# A minibinder against a Terriglobia response regulator receiver protein

The binder covered a patch of helices and adjoining loops on its target, a response regulator receiver protein from Terriglobia. The patch was largely nonpolar, with exposed leucines and a proline bordered by charged and polar side chains.

Target sequence: MLEKSDAGKTLILLVEDNPADVGLFRLALKDAELDCDLTVLEDGAAALSLIRHSDTGAGARIPDLAVLDLNLPKNGGLEVLEAIRANSAFANMRVAILSSSSSPRERARIEEFGVDRFITKPLDLDGFLGIGSVLKDLLREGSGQSASAL

Starting binder, 73 residues: PSEELLRIVEDGMEDLKKKYGVTYKIYPEEDFILVNLVVNENLGYIIFYFKDQIIIKVVLNGKEKQFTFKKRN

Predicted starting complex, target first:
């Protein structure tokens, strides 16, 4: 018998401080018909606390995907990414970056730590709503294949 | 959103269309109103968020500007 909530439903963590962007992100998930639970953290310190806290590593429900804005108050998104990669409890969690800008330097740092997707926030609404389909495809592709030969 | 708020947004966007030739489409949602827009062939959007605070966020040409207003209790 399938477990009702945890086993059958994707959990996504969004780290984003702007509630208007959170709303748009929820709309993108809805538009893609991505059935998920969404947890939102509004700053980098909250995200770091979650990643570094033993409760999360002690068998608390680990998200299937973390979506990180790079520009967060208190602690930046790259700092959060670094913390995720330093904690083996999150080794199998997929990570996507969702950022309004990406310098070559930022891109190089992110590639060094490794992410499953880097998404520049699109300039238009249809592009932004298309993020939901990108995330849906990422989740359907299975666990991280970043070490894949192809 | 309330019918009154949606009407205010529609009137404002119609004024911008008349004054600047903006092309727009409005998508009302539960906690925000989203406007897809084209200004001089540049794609953009506006979010009117109105739940625990009032935020107007404009994104055009890869740039954003945001106005936040304190909401009366």
């Amino acid at each position: 018998m399938l477990e009702k909530s945890d086993a059958g439903k994707t959990l996504i963590l969004l780290v984003e401080d702007n509630p208007a962007d959170v709303g748009l992100f929820r709309l993108a998930l809805k538009d893609a018909e991505l059935d998920c639970d969404l947890t939102v953290l509004e700053d980098g310190a909250a995200a770091l606390s979650l990643i570094r806290h033993s409760d999360t590593g002690a068998g608390a429900r680990i998200p299937d995907l973390a979506v990180l804005d790079l520009n967060l108050p208190k602690n930046g998104g790259l700092e959060v990414l670094e913390a995720i990669r330093a904690n083996s409890a999150f080794a199998n969690m997929r990570v996507a970056i969702l950022s309004s800008s990406s310098s070559p330097r930022e891109r190089a740092r992110i590639e060094e730590f490794g992410v499953d997707r880097f998404i520049t926030k699109p300039l238009d609404l249809d592009g932004f709503l298309g993020i939901g389909s990108v995330l849906k495809d990422l989740l359907r592709e299975g666990s991280g294949q970043s070490a894949s030969a192809l | 959103p309330s019918e009154e708020l949606l009407r205010i947004v529609e009137d404002g966007m119609e004024d911008l269309k008349k004054k600047y030739g903006v092309t727009y489409k409005i998508y009302p949602e539960e906690d925000f109103i989203l406007v897809n827009l084209v200004v001089n062939e540049n794609l953009g959007y506006i979010i009117f968020y109105f739940k625990d605070q009032i935020i107007i966020k404009v994104v055009l040409n890869g740039k954003e500007k945001q106005f936040t207003f304190k909401k009366r209790n």

At the start, the binder's strands lay across target Pro19, Ala20, Gly23, Leu24 and Leu27 and reached over to target Asp124 and Leu125. Target Asn18 and Asp21 provided polar contacts. All structures and binding effects described here were computed, and none was measured. Each trial made one or two substitutions in the template, meaning the best design up to that point.

## The strands over the target's helices

Trial 1 changed binder Glu29 to Val in the first strand, where the glutamate had rested against target Leu27. The predicted effect was to reduce binding relative to the template. The variant could not be placed reliably on the target, so no contacts were available to explain the loss. Glu29 was kept.

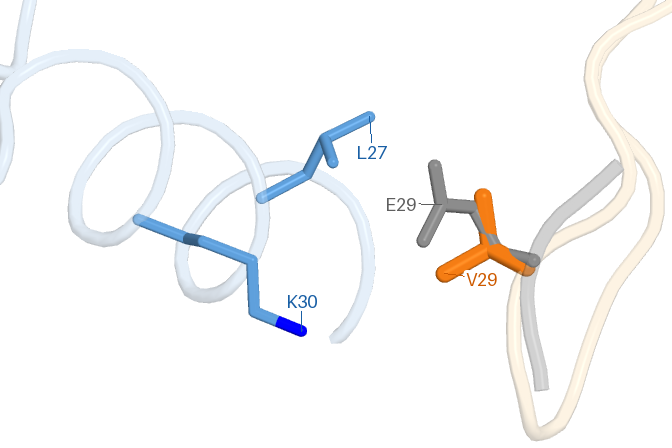
Binder Glu29 to Val near target Leu27 and Lys30, with the old side chain in gray, the new one in orange and target residues in blue. Here and below, any dashes link polar atoms that lie close in one sampled model; some don't hold up in repeat predictions, and the text doesn't count them.

Trial 2 combined binder Tyr49 to Trp with Gly62 to Pro. Tyr49, in the third strand, had covered target Pro19 and Ala20, while Gly62, in a loop, had grazed target Leu123. The computed verdict was strongly detrimental, and the pair was dropped. No dependable bound arrangement emerged. The larger ring may have crowded the helix, or proline may have strained the loop, but the effects could not be separated.

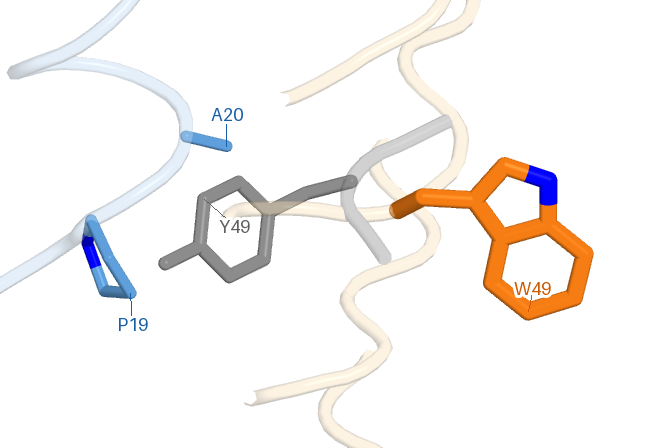
Binder Tyr49 to Trp, overlaid on the earlier design's pose, with target Pro19 and Ala20.

Trial 3 changed binder Leu34 to Ala in the second strand, where the leucine had touched target Leu24 and Leu125. The complex was predicted to bind more tightly, and the variant became the template. Ala34 reached only Leu125, while binder Glu29 gained a salt bridge to target Lys30. A smaller side chain may have let the sheet settle more comfortably against the target's leucines.

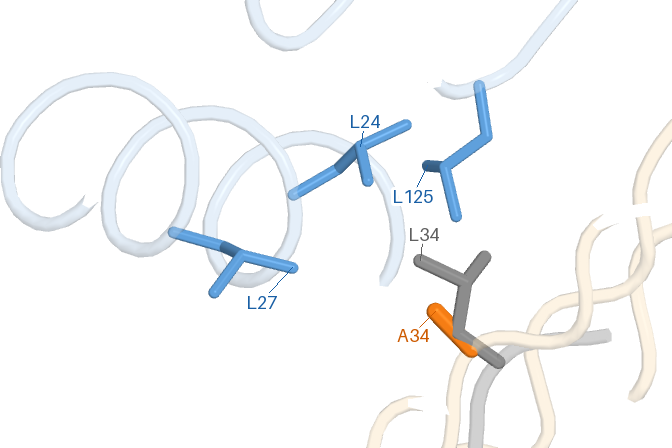
Binder Leu34 to Ala with target Leu24, Leu27 and Leu125.

Trial 4 paired binder Tyr27 to Phe with Tyr49 to His. Tyr27, in the first strand, had lain against target Leu125 and hydrogen-bonded to target Asp126, and Tyr49 had still covered target Pro19 and Ala20. Together the substitutions yielded a binder expected to be looser, so neither was kept. Phe27 retained Leu125 but lacked the hydroxyl for the hydrogen bond. His49 retained only Pro19, and binder Lys57 picked up Ala20. Either the lost bond or the smaller, more polar ring at position 49 could have been responsible.

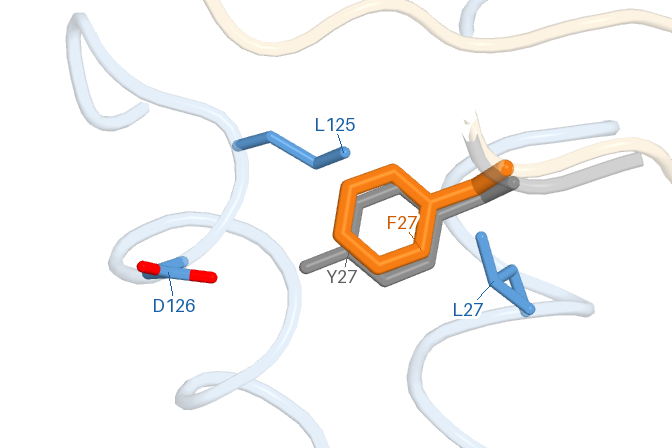
Binder Tyr27 to Phe with target Leu27, Leu125 and Asp126.

Trial 5 changed binder Lys57 to Ala in the fourth strand. The lysine had formed a salt bridge with target Asp21 while sitting near the like charge of target Lys121. The predicted outcome was a gain of affinity, and the substitution was carried forward.

Ala57 made no lasting contact, and the binder shifted on the target. In the third strand, binder Leu43 left target Asp124, and binder Tyr45 left target Leu24 and Leu123. In their place, binder Ile46 met target Leu125, and binder Phe48 met target Ala20 and Leu24. This new nonpolar packing, perhaps with relief of charge repulsion, seemed to outweigh the salt bridge of the earlier pose.

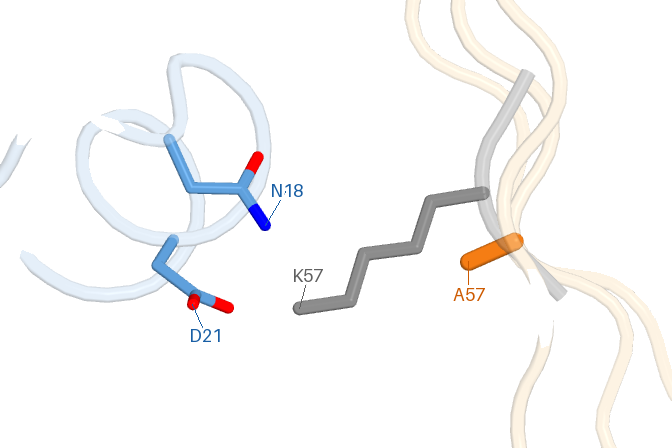
Binder Lys57 to Ala with target Asn18 and Asp21.

## The amino terminus and the rim

Trial 6 changed binder Pro1 to Met, at a terminal position with no persistent target contact. As modelled, the substitution appeared to impair binding and was set aside. Met1 did not engage the target either, so the contacts did not explain the result.

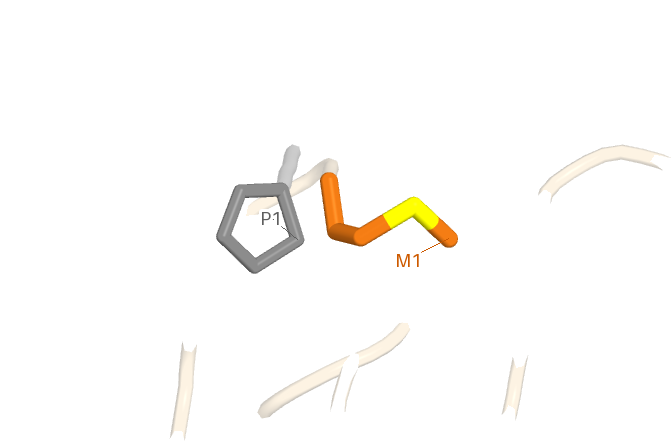
Binder Pro1 to Met, with no target residue near enough to be drawn.

Trial 7 changed binder Pro28 to Glu in the first strand, where the proline had only brushed target Lys30. The computed effect was a large reduction in binding, and Pro28 stayed. Glu28 made the same marginal contact, with no salt bridge despite its complementary charge. Proline may have mattered for shaping the strand between binder Tyr27 and Glu29.

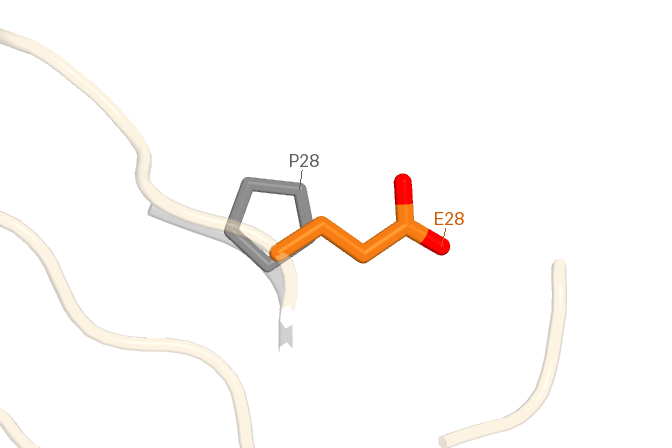
Binder Pro28 to Glu, with no target residue within drawing range.

Trial 8 changed binder Phe50 to Trp, in a loop where the phenylalanine had leaned on target Pro19. The prediction was strongly detrimental, and the template was unchanged. The variant's position on the target was uncertain. The bulkier indole may not have fitted at this end of the helix.

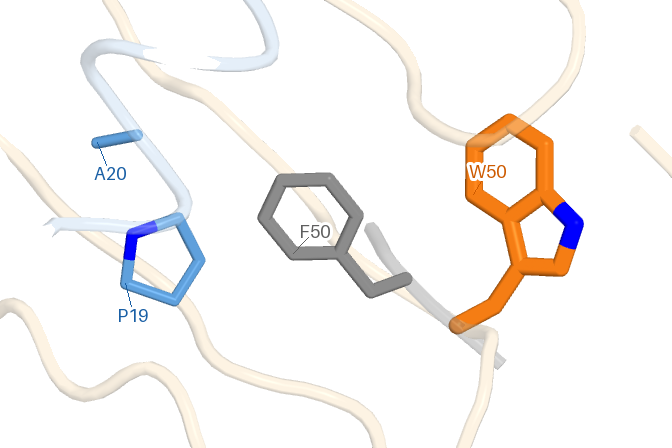
Binder Phe50 to Trp, overlaid on the earlier design's pose, with target Pro19 and Ala20.

## Around target Leu123 and Asp21

Trial 9 changed binder Gly44 to His in the third strand, where glycine had made no stable contact. The modelled complex bound more tightly than the template, and His44 was adopted. It hydrogen-bonded to the backbone of target Leu123 and lay against target Asp124. The gain probably came from bridging a gap to this loop with a side chain able to pair with its backbone.

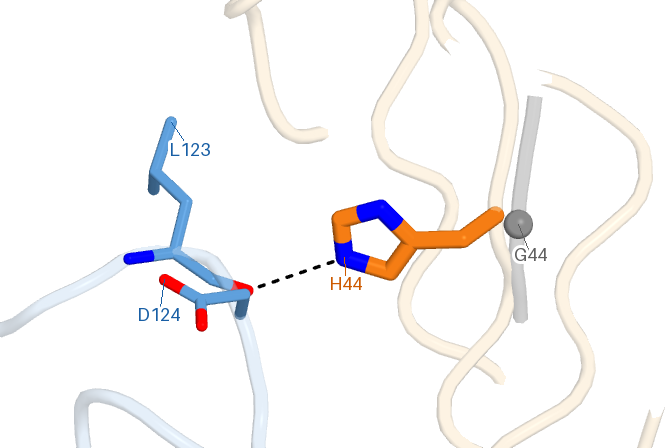
Binder Gly44 to His with target Leu123 and Asp124.

Trial 10 combined binder Val38 to Ile, in the second strand, with Ala57 to Lys. Neither old residue had held a contact with the target. The pair yielded a binder predicted to be tighter, and both were carried forward. Ile38 remained out of contact, while the restored Lys57 formed its salt bridge with target Asp21 and now also lay along target Leu24. Lysine may have suited the shifted pose better than the original one, although a contribution from Ile38 could not be excluded.

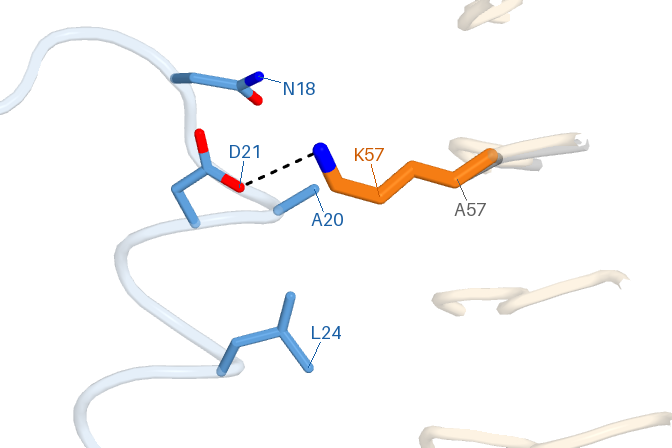
Binder Ala57 to Lys with target Asn18, Ala20, Asp21 and Leu24.

Trial 11 changed binder Glu64 to Leu in the fifth strand, where the glutamate had touched target Leu123. The predicted outcome was essentially no change in affinity, so Glu64 remained. Leu64 touched the same residue, suggesting that the glutamate's methylene groups already supplied enough nonpolar surface.

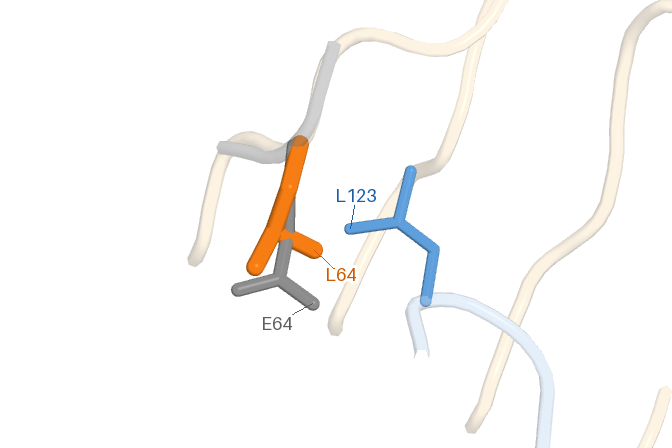
Binder Glu64 to Leu with target Leu123.

## The helix face from target Pro19 to Leu27

Trial 12 paired binder Phe48 to Tyr with Glu64 to Lys. Phe48 had sat on target Ala20 and Leu24, and Glu64 on target Leu123. In the model, the pair appeared to impair binding severely and was discarded. Both new residues kept those contacts, but binder Lys57 lost its hold on Leu24. Burying a hydroxyl against a nonpolar surface was a plausible cost, though this trial alone could not distinguish it from the charge reversal.

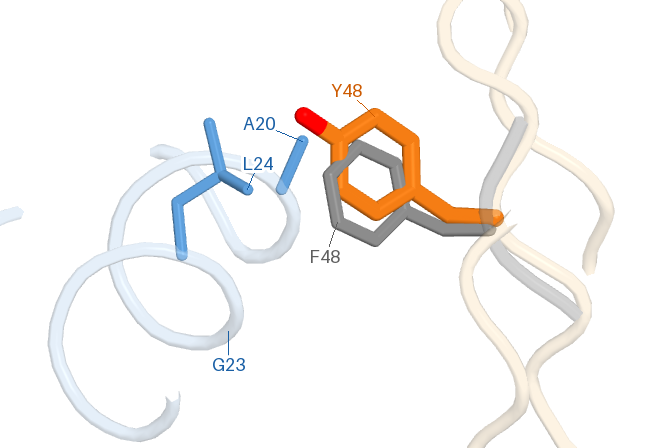
Binder Phe48 to Tyr with target Ala20, Gly23 and Leu24.

Trial 13 changed binder Phe32 to Thr in the second strand, where the ring had covered target Gly23 and Leu27. The substitution was expected to reduce binding sharply, and Phe32 was retained. Thr32 made no sustained contact, although binder Phe48 now reached Gly23. Glycine leaves a shallow hollow on a helix, which a broad ring could probably fill and a short threonine could not.

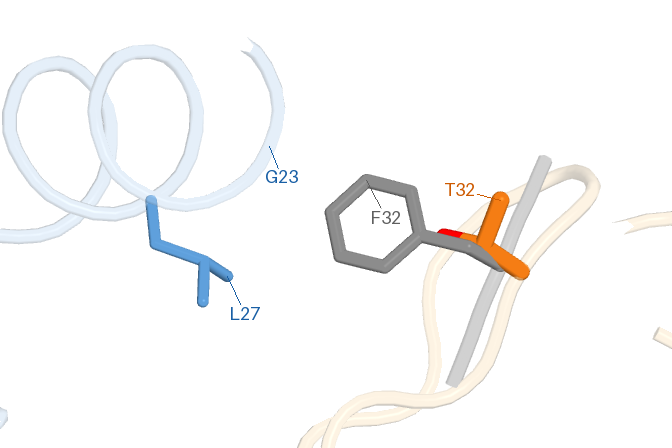
Binder Phe32 to Thr with target Gly23 and Leu27.

Trial 14 changed binder Ile55 to Thr in the fourth strand, where the isoleucine had contacted target Pro19 and Ala20. The computed verdict was inconsequential, and the template stood. Thr55 only skimmed Ala20. The lost packing may have been dispensable because binder Phe48 and Phe50 covered the same area.

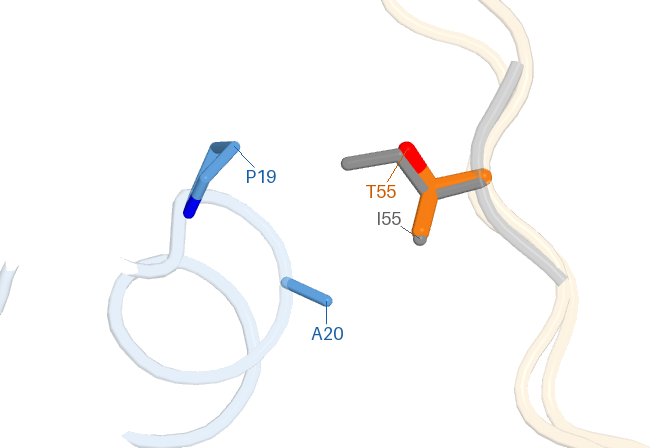
Binder Ile55 to Thr with target Pro19 and Ala20.

## The fifth strand and the aromatic contacts

Trial 15 changed binder Glu64 to Gln, removing the charge from the side chain beside target Leu123. The complex was predicted to bind about as tightly as the template, which was kept. Gln64 preserved the contact, implying that the negative charge contributed little.

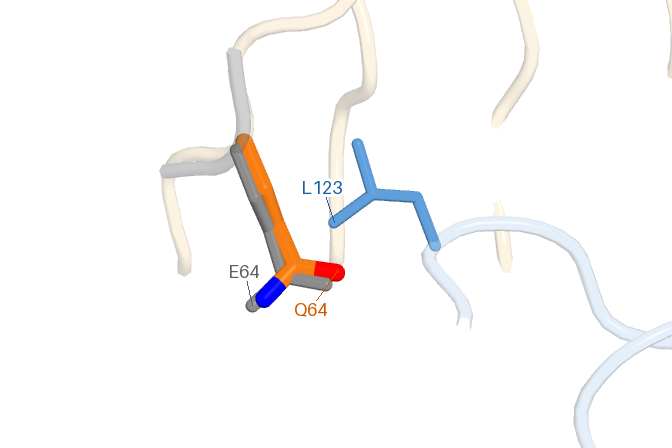
Binder Glu64 to Gln with target Leu123.

Trial 16 changed binder Phe50 to Tyr, at the loop position that by then covered both target Pro19 and Ala20. This yielded a binder computed to be roughly equivalent, and it was not adopted. Tyr50 stayed on Pro19 and hydrogen-bonded to its backbone but gave up Ala20. Binder Lys57 gained Ala20, and binder Phe48 gained target Gly23. The gains and losses may have cancelled, with a six-membered ring apparently fitting where tryptophan had not.

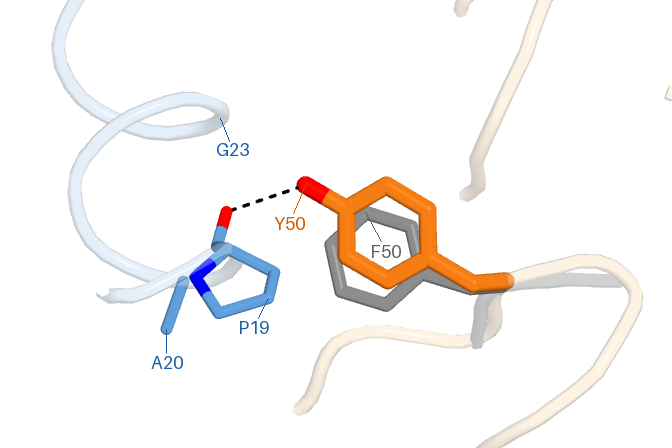
Binder Phe50 to Tyr with target Pro19, Ala20 and Gly23.

Trial 17 changed binder Glu64 to Lys on its own, again at the contact with target Leu123. No appreciable change in affinity was predicted, and Glu64 stayed. Lys64 kept Leu123 and added a hydrogen bond to target Ser100, while binder Phe48 reached target Gly23 and binder Lys57 reached target Ala20. Since lysine alone was tolerated in the same template, the large loss in trial 12 pointed to Tyr48, by itself or in combination with Lys64.

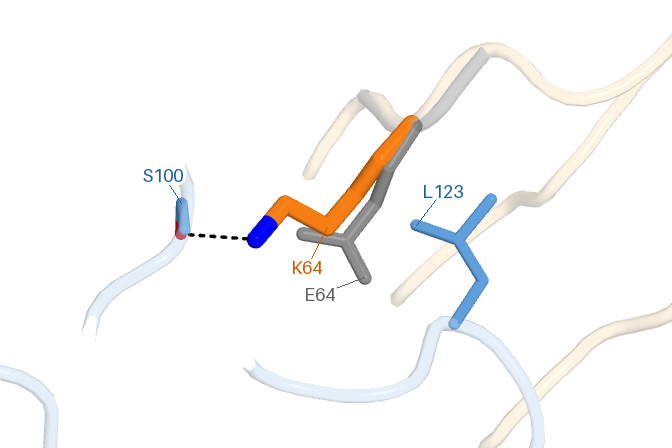
Binder Glu64 to Lys with target Ser100 and Leu123.

Trial 18 combined binder Phe32 to Leu with Gln66 to Ile. Phe32 had spanned target Gly23 and Leu27, and Gln66, in the fifth strand, had hydrogen-bonded to target Asn18. The modelled pair appeared to impair binding and was not kept. Leu32 reached only Gly23, Ile66 scarcely met Asn18, and binder Lys57 lost contact with target Leu24. Reduced coverage of the helix and the missing hydrogen bond were both plausible causes.

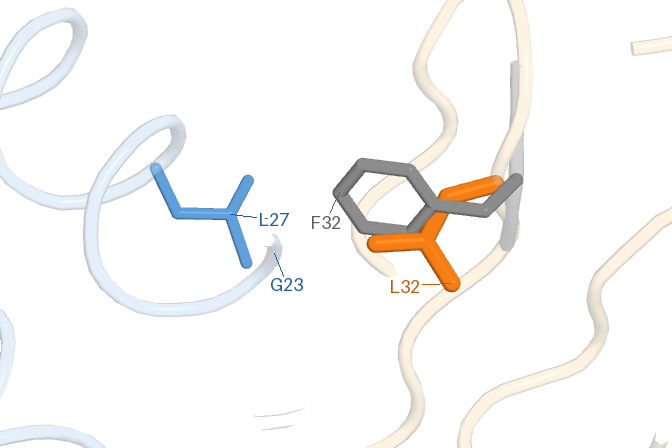
Binder Phe32 to Leu with target Gly23 and Leu27.

## The interface as a whole

The best design was the template produced in trial 10, which was predicted to bind far better than the starting binder. It carried Leu34 to Ala, Val38 to Ile and Gly44 to His, with Lys57 having been removed and then restored.

Final binder sequence: PSEELLRIVEDGMEDLKKKYGVTYKIYPEEDFIAVNLIVNENLHYIIFYFKDQIIIKVVLNGKEKQFTFKKRN

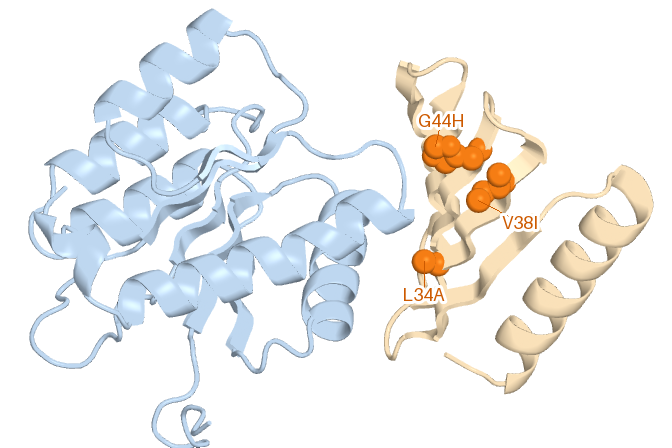
The whole final complex, with the target in pale blue, the binder in pale orange and side chains that differ from the start as orange spheres.

The predictions favored aromatic rings along the target's nonpolar helix face: binder Phe32 over Gly23 and Leu27, binder Phe48 over Ala20 and Leu24, and Phe or Tyr at binder position 50 over Pro19. They also favored a small residue at binder position 34, with binder Tyr27, Asn36 and Ile46 covering target Leu125, and a histidine at position 44 that reached the backbone of target Leu123.

Around this center, the favored design paired binder Glu29 with target Lys30, binder Gln66 with target Asn18, and binder Lys57 with target Asp21, although the lysine's value seemed to depend on the pose. Binder position 55 tolerated threonine, and position 64 accepted acidic, basic, neutral polar and nonpolar side chains alike.

The predictions argued against a short polar residue at binder position 32, tryptophan at 50, valine at 29 and probably an added hydroxyl at 48. They also favored keeping binder Pro1 and Pro28, even though these had little or no contact with the target.